# Reshaping a nanobody interface on a Eubacteriales regulator

The surface covered by this nanobody ran along a helix near the target's N-terminus, crossed an aromatic patch just beyond it, and reached charged side chains on either flank. The target was a putative transcriptional regulator from Eubacteriales, possibly just one domain of it. All structures and outcomes here are model predictions, and none has been checked in the laboratory.

Target sequence: MKINNERLLLTMAKKNIYSFSQLSRESGVSKQTLSYIKNGKTCSIKTLNSISKALGVDVTEIIETD

Starting nanobody: QVQLVETGGGLVQPGGSLRLSCTASGFSSDYTYMTWYRQAPGKQRELVAVIRIRSGRTNYTDSVRGRFTISRDNTKNMVYLQMNSLKPEDTAVYYCNVVDNESWGQGTQVTVSS

The predicted pose of the binder on its target:
Amino acid sequence: MKINNERLLLTMAKKNIYSFSQLSRESGVSKQTLSYIKNGKTCSIKTLNSISKALGVDVTEIIETD
Amino acid sequence: QVQLVETGGGLVQPGGSLRLSCTASGFSSDYTYMTWYRQAPGKQRELVAVIRIRSGRTNYTDSVRGRFTISRDNTKNMVYLQMNSLKPEDTAVYYCNVVDNESWGQGTQVTVSS
Repeated sequence: MKINNERLLLTMAKKNIYSFSQLSRESGVSKQTLSYIKNGKTCSIKTLNSISKALGVDVTEIIETD
Repeated sequence: QVQLVETGGGLVQPGGSLRLSCTASGFSSDYTYMTWYRQAPGKQRELVAVIRIRSGRTNYTDSVRGRFTISRDNTKNMVYLQMNSLKPEDTAVYYCNVVDNESWGQGTQVTVSS
């Protein structure tokens, strides 16, 4: 699964989350995993679900649509 | 220590345009995204625009889409925000940053008023 990081950053900011460190704390996803995502690597469905739940959005709001 | 200098703010009438500039220095490694935020008095900081450094891909908050354009000059570590069709609700201090940097510059004041 690949995340659209531009949409992710906008979605994070709506929830007053301004860093990947803060997202790690809110989602329970490790900083290492979020570093891979920030750098354009794919992630597991479990990781995607953890992020979307922390942000209160459906996964379709943050995934890459290509 | 990352240093960020925002310039280009000012007073402008509704419907006017401004171009903000951001000089970023002090980075020791590759950064992936540059951002523009804004903050009005008594409100929380809002992400306005983001650009992915290597691809040039962009996104915007809905309230500015179609009016604002983020861009950068890779050769100069400069980021710009072209703001067109300005509205009173765009009045704020504007800040640039790099994703995950915890320091902020002084920002540049944009005031849209008749």

Residues are numbered sequentially along each chain, without an antibody numbering scheme. Every mutation was in the nanobody, and each step was built on and compared with the incumbent, the best design up to that point.

## CDR1 and CDR2 on the N-terminal helix

The first step was Y33E. The nanobody's Tyr33 had hydrogen-bonded to the target's Asn5 and lain against Asn5, Glu6 and Leu9. The mutation was predicted to destabilize the complex. Glu33 kept the hydrogen bond and the Leu9 contact, but sat close to the target's Glu6. Charge repulsion and the missing ring probably outweighed new contacts elsewhere.

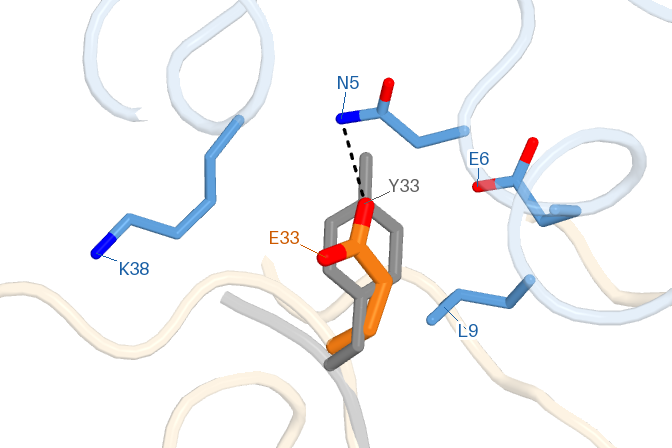
Y33E beside target Asn5, Glu6, Leu9 and Lys38, with the old side chain gray, the new one orange and the target's residues blue. Each close-up shows one of several predicted models, with close polar atoms joined by dashes; the description keeps to bonds found in a majority of the models.

T32D+Y33L changed the same tyrosine along with Thr32, which only grazed the target's Lys38 and Asn39. The result was a poorer predicted binder. Asp32 found no lasting partner, while Leu33 touched target Asn5 and Leu9 without the hydrogen bond or the Glu6 contact. Hydrophobic bulk alone may not replace tyrosine here, although the two mutations were not separated.

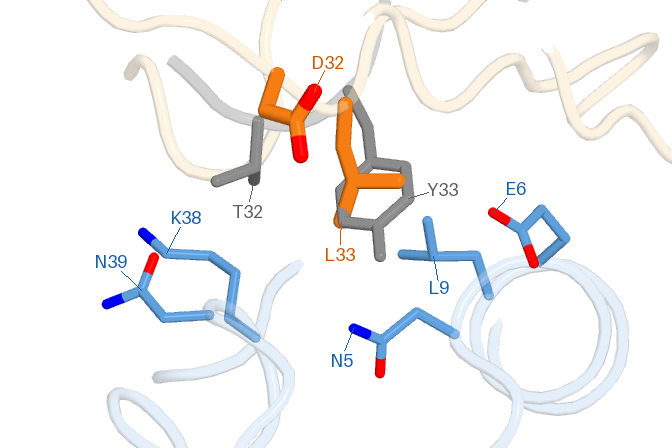
T32D+Y33L near target Asn5, Glu6, Leu9, Lys38 and Asn39.

R52P replaced a CDR2 arginine that just brushed the target's Glu6. It was predicted to be severely damaging. Pro52 made similarly faint contact, but the nanobody's Arg57 lost its packing and salt bridge with Glu6. Proline restricts the backbone, so it may have displaced the part of the loop carrying Arg57.

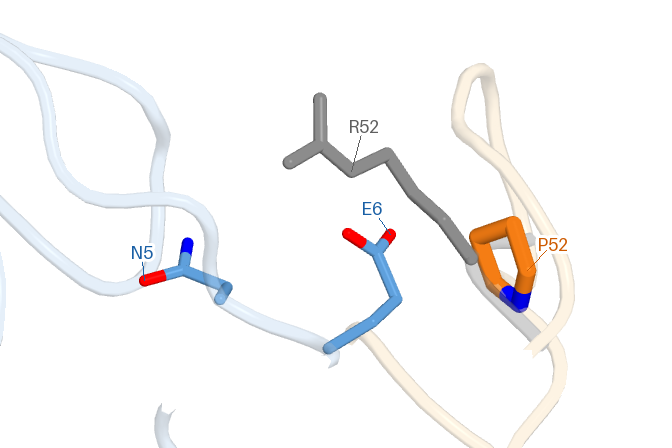
R52P near target Asn5 and Glu6.

Y33R+R52S+R57D combined both of those sites with Arg57, which had hydrogen-bonded to the target's Asn4 and formed salt bridges with Glu6 and Glu64. The trio was predicted to be very harmful, and no reliable binding arrangement emerged. An aspartate facing the target's glutamates is a plausible cause, but either of the other mutations could have contributed.

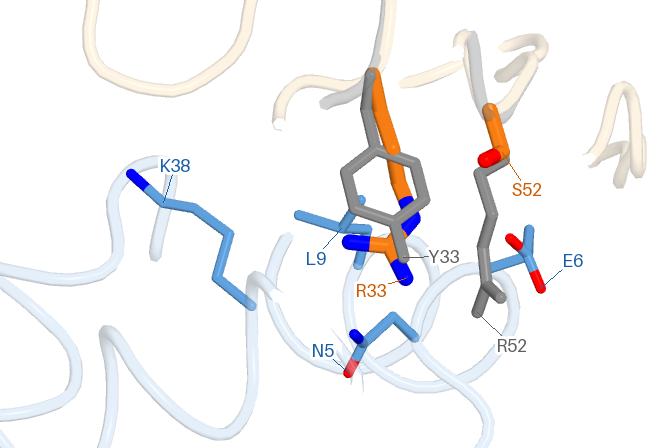
Y33R and R52S, with the variant laid onto the earlier design's pose, near target Asn5, Glu6, Leu9 and Lys38.

## CDR3 and the surface around Phe20

V99A shortened a CDR3 side chain that had rested on the target's Leu9 and Phe20. This was predicted to stabilize the complex, and the variant became the incumbent. Ala99 retained only Phe20, and the nanobody's Asp100 lost a hydrogen bond to that residue's backbone. However, Tyr33 and Asp100 now packed against target Lys38, and framework Arg45 against target Tyr18. The smaller side chain may have let its neighbours settle closer.

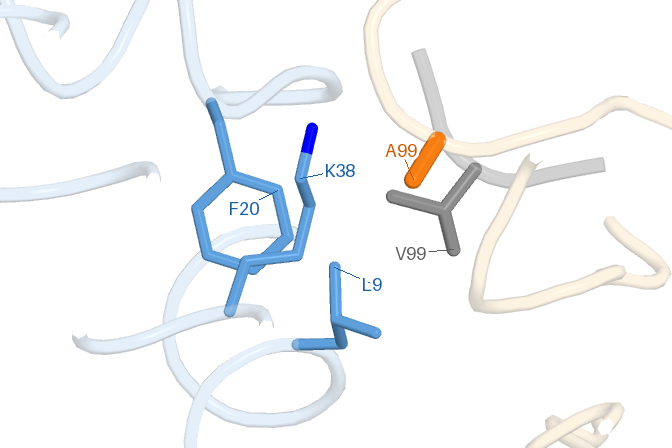
V99A with target Leu9, Phe20 and Lys38.

Next came E102Y, at a glutamate that touched the target's Ser19 and formed a salt bridge with Arg25. The variant was a much poorer predicted binder and could not be placed on the target with confidence. Tyrosine cannot supply a negative charge, so this single mutation suggested that the pairing with Arg25 mattered.

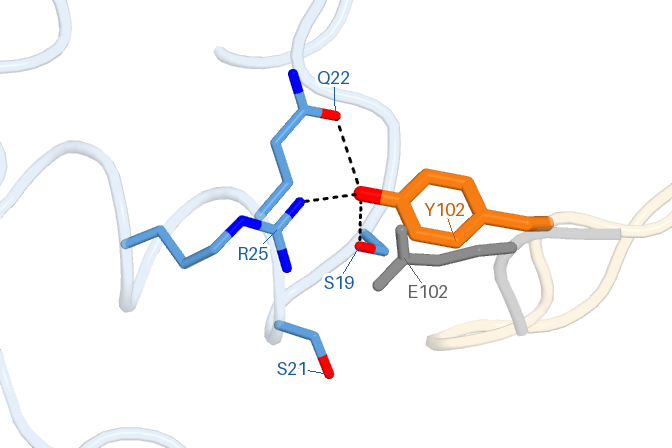
E102Y with target Ser19, Ser21, Gln22 and Arg25.

N59K+D100T+E102Q altered that glutamate, Asp100 with its salt bridge to target Lys38, and Asn59, which lay on target Glu6 and Leu10. The combination was predicted to destabilize the complex greatly, leaving its geometry uncertain. Neutralizing both CDR3 acids probably cost their charge pairs, though Lys59 could not be ruled out as a cause.

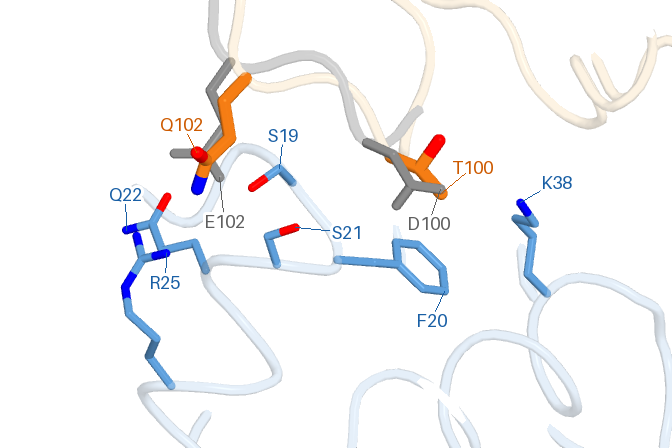
D100T and E102Q with target Ser19, Phe20, Ser21, Gln22, Arg25 and Lys38.

T32Y+A99M enlarged Thr32, by then resting on the target's Lys38, and Ala99, which touched Phe20. It was predicted to be harmful. Tyr32 reached target Lys38 and Asn39, and Met99 reached Phe20 and Lys38. The nanobody's Asp100 gained hydrogen bonds to the target backbone but stopped packing on Lys38. Crowding around that lysine would fit the earlier preference for a small residue at 99, but neither mutation was isolated.

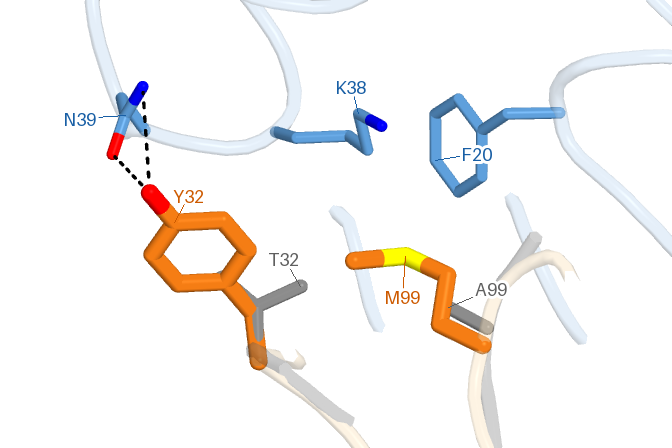
T32Y+A99M with target Phe20, Lys38 and Asn39.

## The CDR1 and CDR2 rim

T32D+R52I+N59S changed Thr32 against the target's Lys38, Arg52 at the fringe of Glu6, and Asn59 over Glu6 and Leu10. It was predicted to be highly damaging. Asp32 formed a salt bridge with target Lys38 and Ile52 lay on Glu6, Leu9 and Leu10, while Ser59 made little contact. The whole nanobody had shifted, however, and its Tyr33 lost hold of target Asn5 and Glu6. The new contacts apparently could not compensate for those given up.

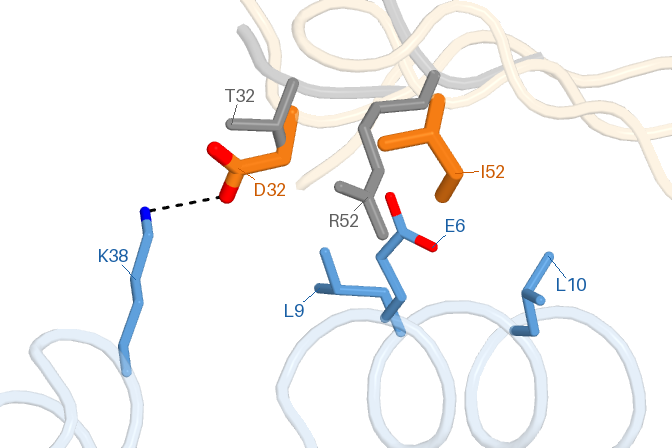
R52I and T32D, with the old binder laid onto the new pose, near target Glu6, Leu9, Leu10 and Lys38.

In T32S+R57Q, the outgoing threonine had touched the target's Lys38, and the arginine had paired with Glu6 and Glu64. This gave a far poorer predicted binder with no dependable pose. Glutamine can donate hydrogen bonds but has no charge, making the loss of Arg57 the likelier, though unisolated, explanation.

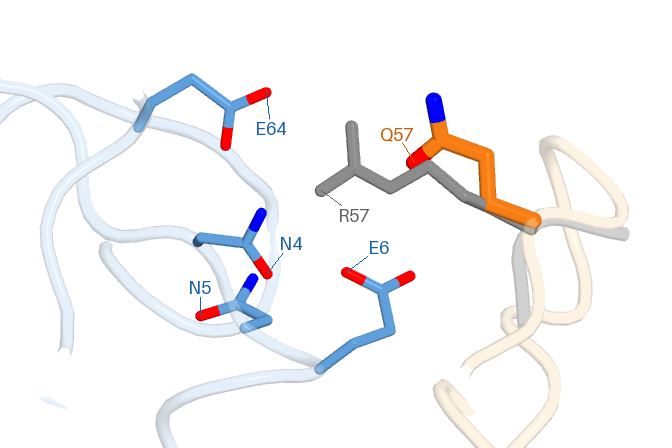
R57Q with target Asn4, Asn5, Glu6 and Glu64.

S29A+Y31D+M34L replaced three CDR1 residues that had no persistent contact with the target. The set was predicted to be advantageous and joined V99A in the incumbent. Ala29 and Leu34 stayed clear of the target, and Asp31 only skimmed its Lys38 and Asn39. An acid near a lysine might help, as might a change in loop shape, but the contacts did not explain the gain.

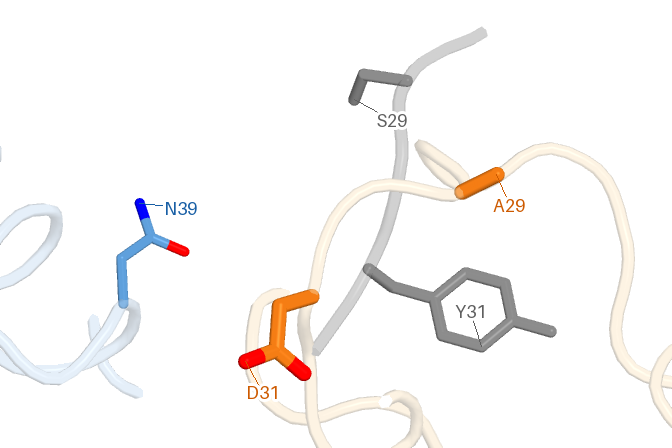
Y31D and S29A, with the old binder laid onto the new pose, near target Asn39.

T32L+N101D involved two marginal contacts: Thr32 now only brushed the target's Lys38, and CDR3's Asn101 grazed Tyr18 and Ser19. The pair was predicted to destabilize the complex markedly. Leu32 lay against target Lys38 and Asn39, while Asp101 had no stable partner. Although Asp100 gained hydrogen bonds to the target backbone, it lost its packing on Lys38, as did Tyr33 on target Glu6 and Trp104 on target Tyr18. Either mutation may have unsettled the wider fit.

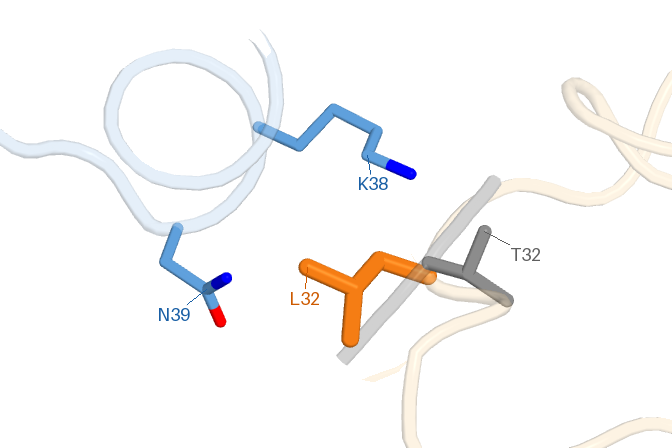
T32L with target Lys38 and Asn39.

D30N+S55G changed one residue in CDR1 and one in CDR2, neither in regular contact with the target. The variant was a better predicted binder and took over as incumbent. The new residues also stayed out of the interface, but the nanobody's Ala99 now reached target Leu9. Glycine's backbone freedom or the removal of a charge could have eased the loops into place; the contacts left the cause open.

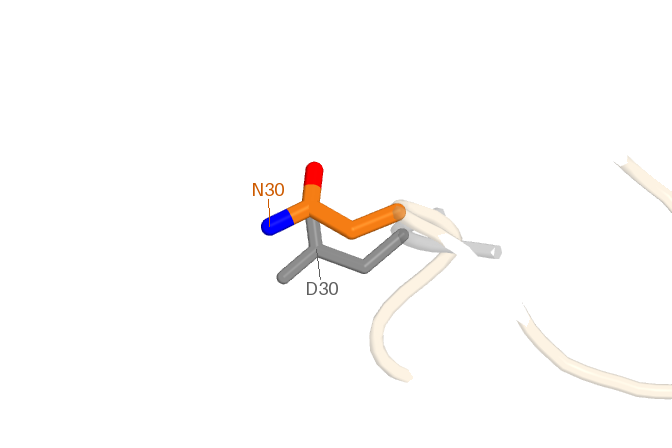
D30N, with no target residue close enough to be drawn.

## CDR3 and the Lys38 flank

T32R+D100N+E102Y replaced Thr32 at the edge of the target's Lys38, Asp100 paired with that lysine, and Glu102, which now touched Ser21 while pairing with Arg25. It was predicted to be extremely harmful, and no trustworthy complex was obtained. E102Y alone had done likewise in an earlier incumbent. Removing another acid and adding an arginine probably worsened the match to this basic flank.

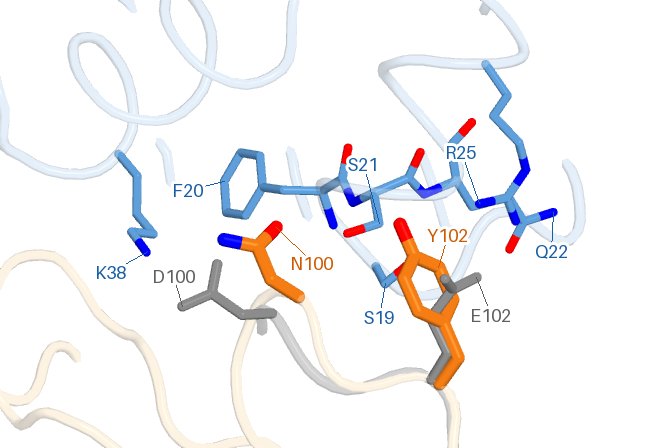
D100N and E102Y, with the variant laid onto the earlier design's pose, near target Ser19, Phe20, Ser21, Gln22, Arg25 and Lys38.

R57L+D100W put hydrophobic side chains in place of Arg57, the partner of target Glu6 and Glu64, and Asp100, the partner of target Lys38. The outcome was a much poorer predicted binder whose placement remained unresolved. Losing salt bridges on both flanks was the likely reason, though each mutation's share was unknown.

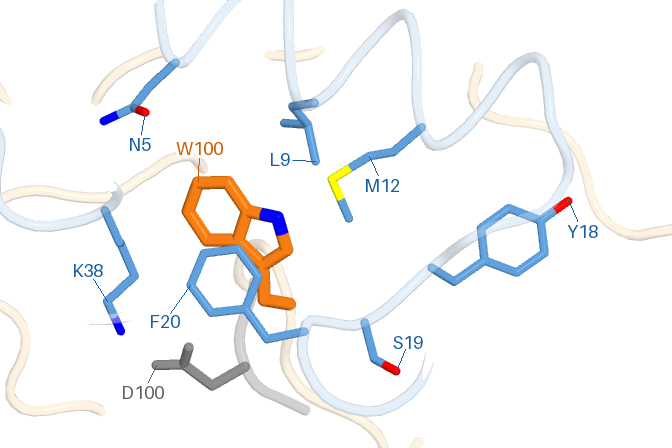
D100W with target Asn5, Leu9, Met12, Tyr18, Ser19, Phe20 and Lys38.

N101F exchanged the asparagine that lightly touched the target's Tyr18 and Ser19. It was predicted to be damaging. The new ring found no consistent contact. Despite gains elsewhere, the nanobody's Tyr33 lost a hydrogen bond to the backbone of target Lys38, and Ala99 slipped off target Leu9. Since Asp101 had also failed to engage the target, asparagine may serve mainly to shape CDR3.

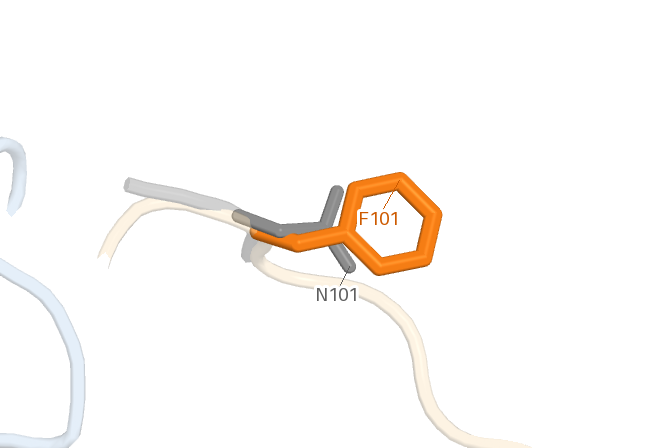
N101F, with no target residue close enough to be drawn.

D31H+T32F changed Asp31, which by then rested on the target's Asn39, and Thr32, still only grazing Lys38. The pair was predicted to destabilize the complex. Phe32 covered target Lys38 and Asn39, but His31 made no sustained contact, and Tyr33 lost both its packing and its backbone hydrogen bond with Lys38. The added ring may have competed with Tyr33, although the histidine could share responsibility.

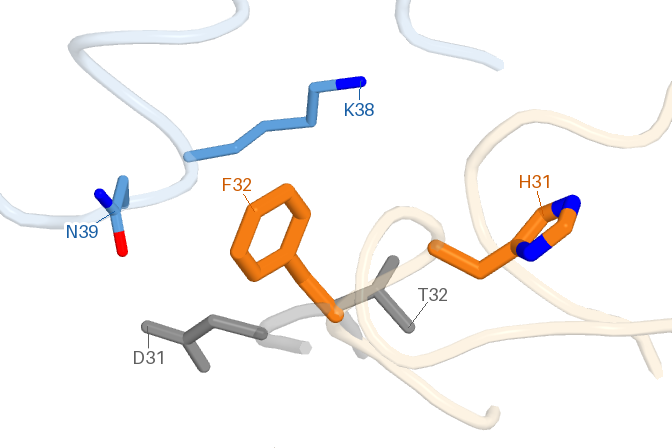
D31H+T32F with target Lys38 and Asn39.

## What this target wants from a binder

The best design overall carried S29A+D30N+Y31D+M34L+S55G+V99A. It was a far better predicted binder than the starting nanobody, with a confidently modelled interface.

Final nanobody: QVQLVETGGGLVQPGGSLRLSCTASGFSANDTYLTWYRQAPGKQRELVAVIRIRGGRTNYTDSVRGRFTISRDNTKNMVYLQMNSLKPEDTAVYYCNVADNESWGQGTQVTVSS

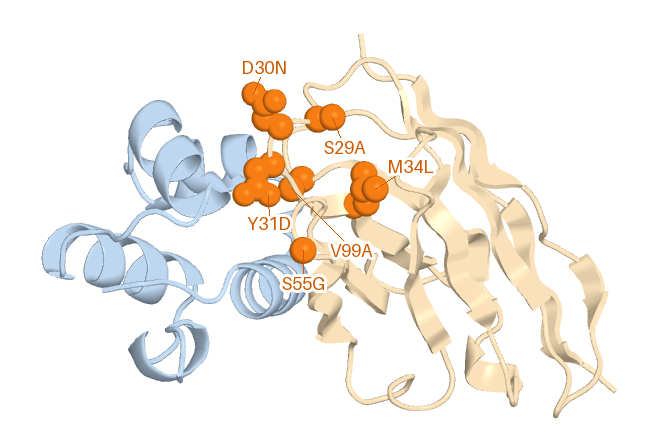
The final complex, with the target pale blue, the nanobody pale orange and the side chains that differ from the start as orange spheres.

The predictions favored a hydrophobic centre flanked by complementary charges. In the centre, they preferred tyrosine at nanobody position 33, where it spanned target Asn5, Glu6, Leu9 and Lys38 with both packing and hydrogen bonds. Position 99 did best with a small alanine against target Leu9 and Phe20.

On the flanks, they favored a positive Arg57 facing target Glu6 and Glu64, and negative Asp100 and Glu102 facing target Lys38 and Arg25. Every variant that replaced one of these lost a well-defined pose, though only Glu102 was changed alone.

The nanobody's Leu47, Val50 and Asn59 also covered the target's N-terminal helix, while Tyr37, Arg45 and Trp104 met target Tyr18 and Gln44 met Asn16. Of these, only Asn59 was varied, and only in combination.

The predictions argued against an acid at 33, proline at 52 and phenylalanine at 101. They also gave no support to replacing Thr32, although it was never mutated alone. Larger residues there added contacts in designs that were nonetheless poorer predicted binders. Beyond V99A, the predicted gains came from grouped mutations at or outside the rim, which left the central contacts and the charge pairs in place.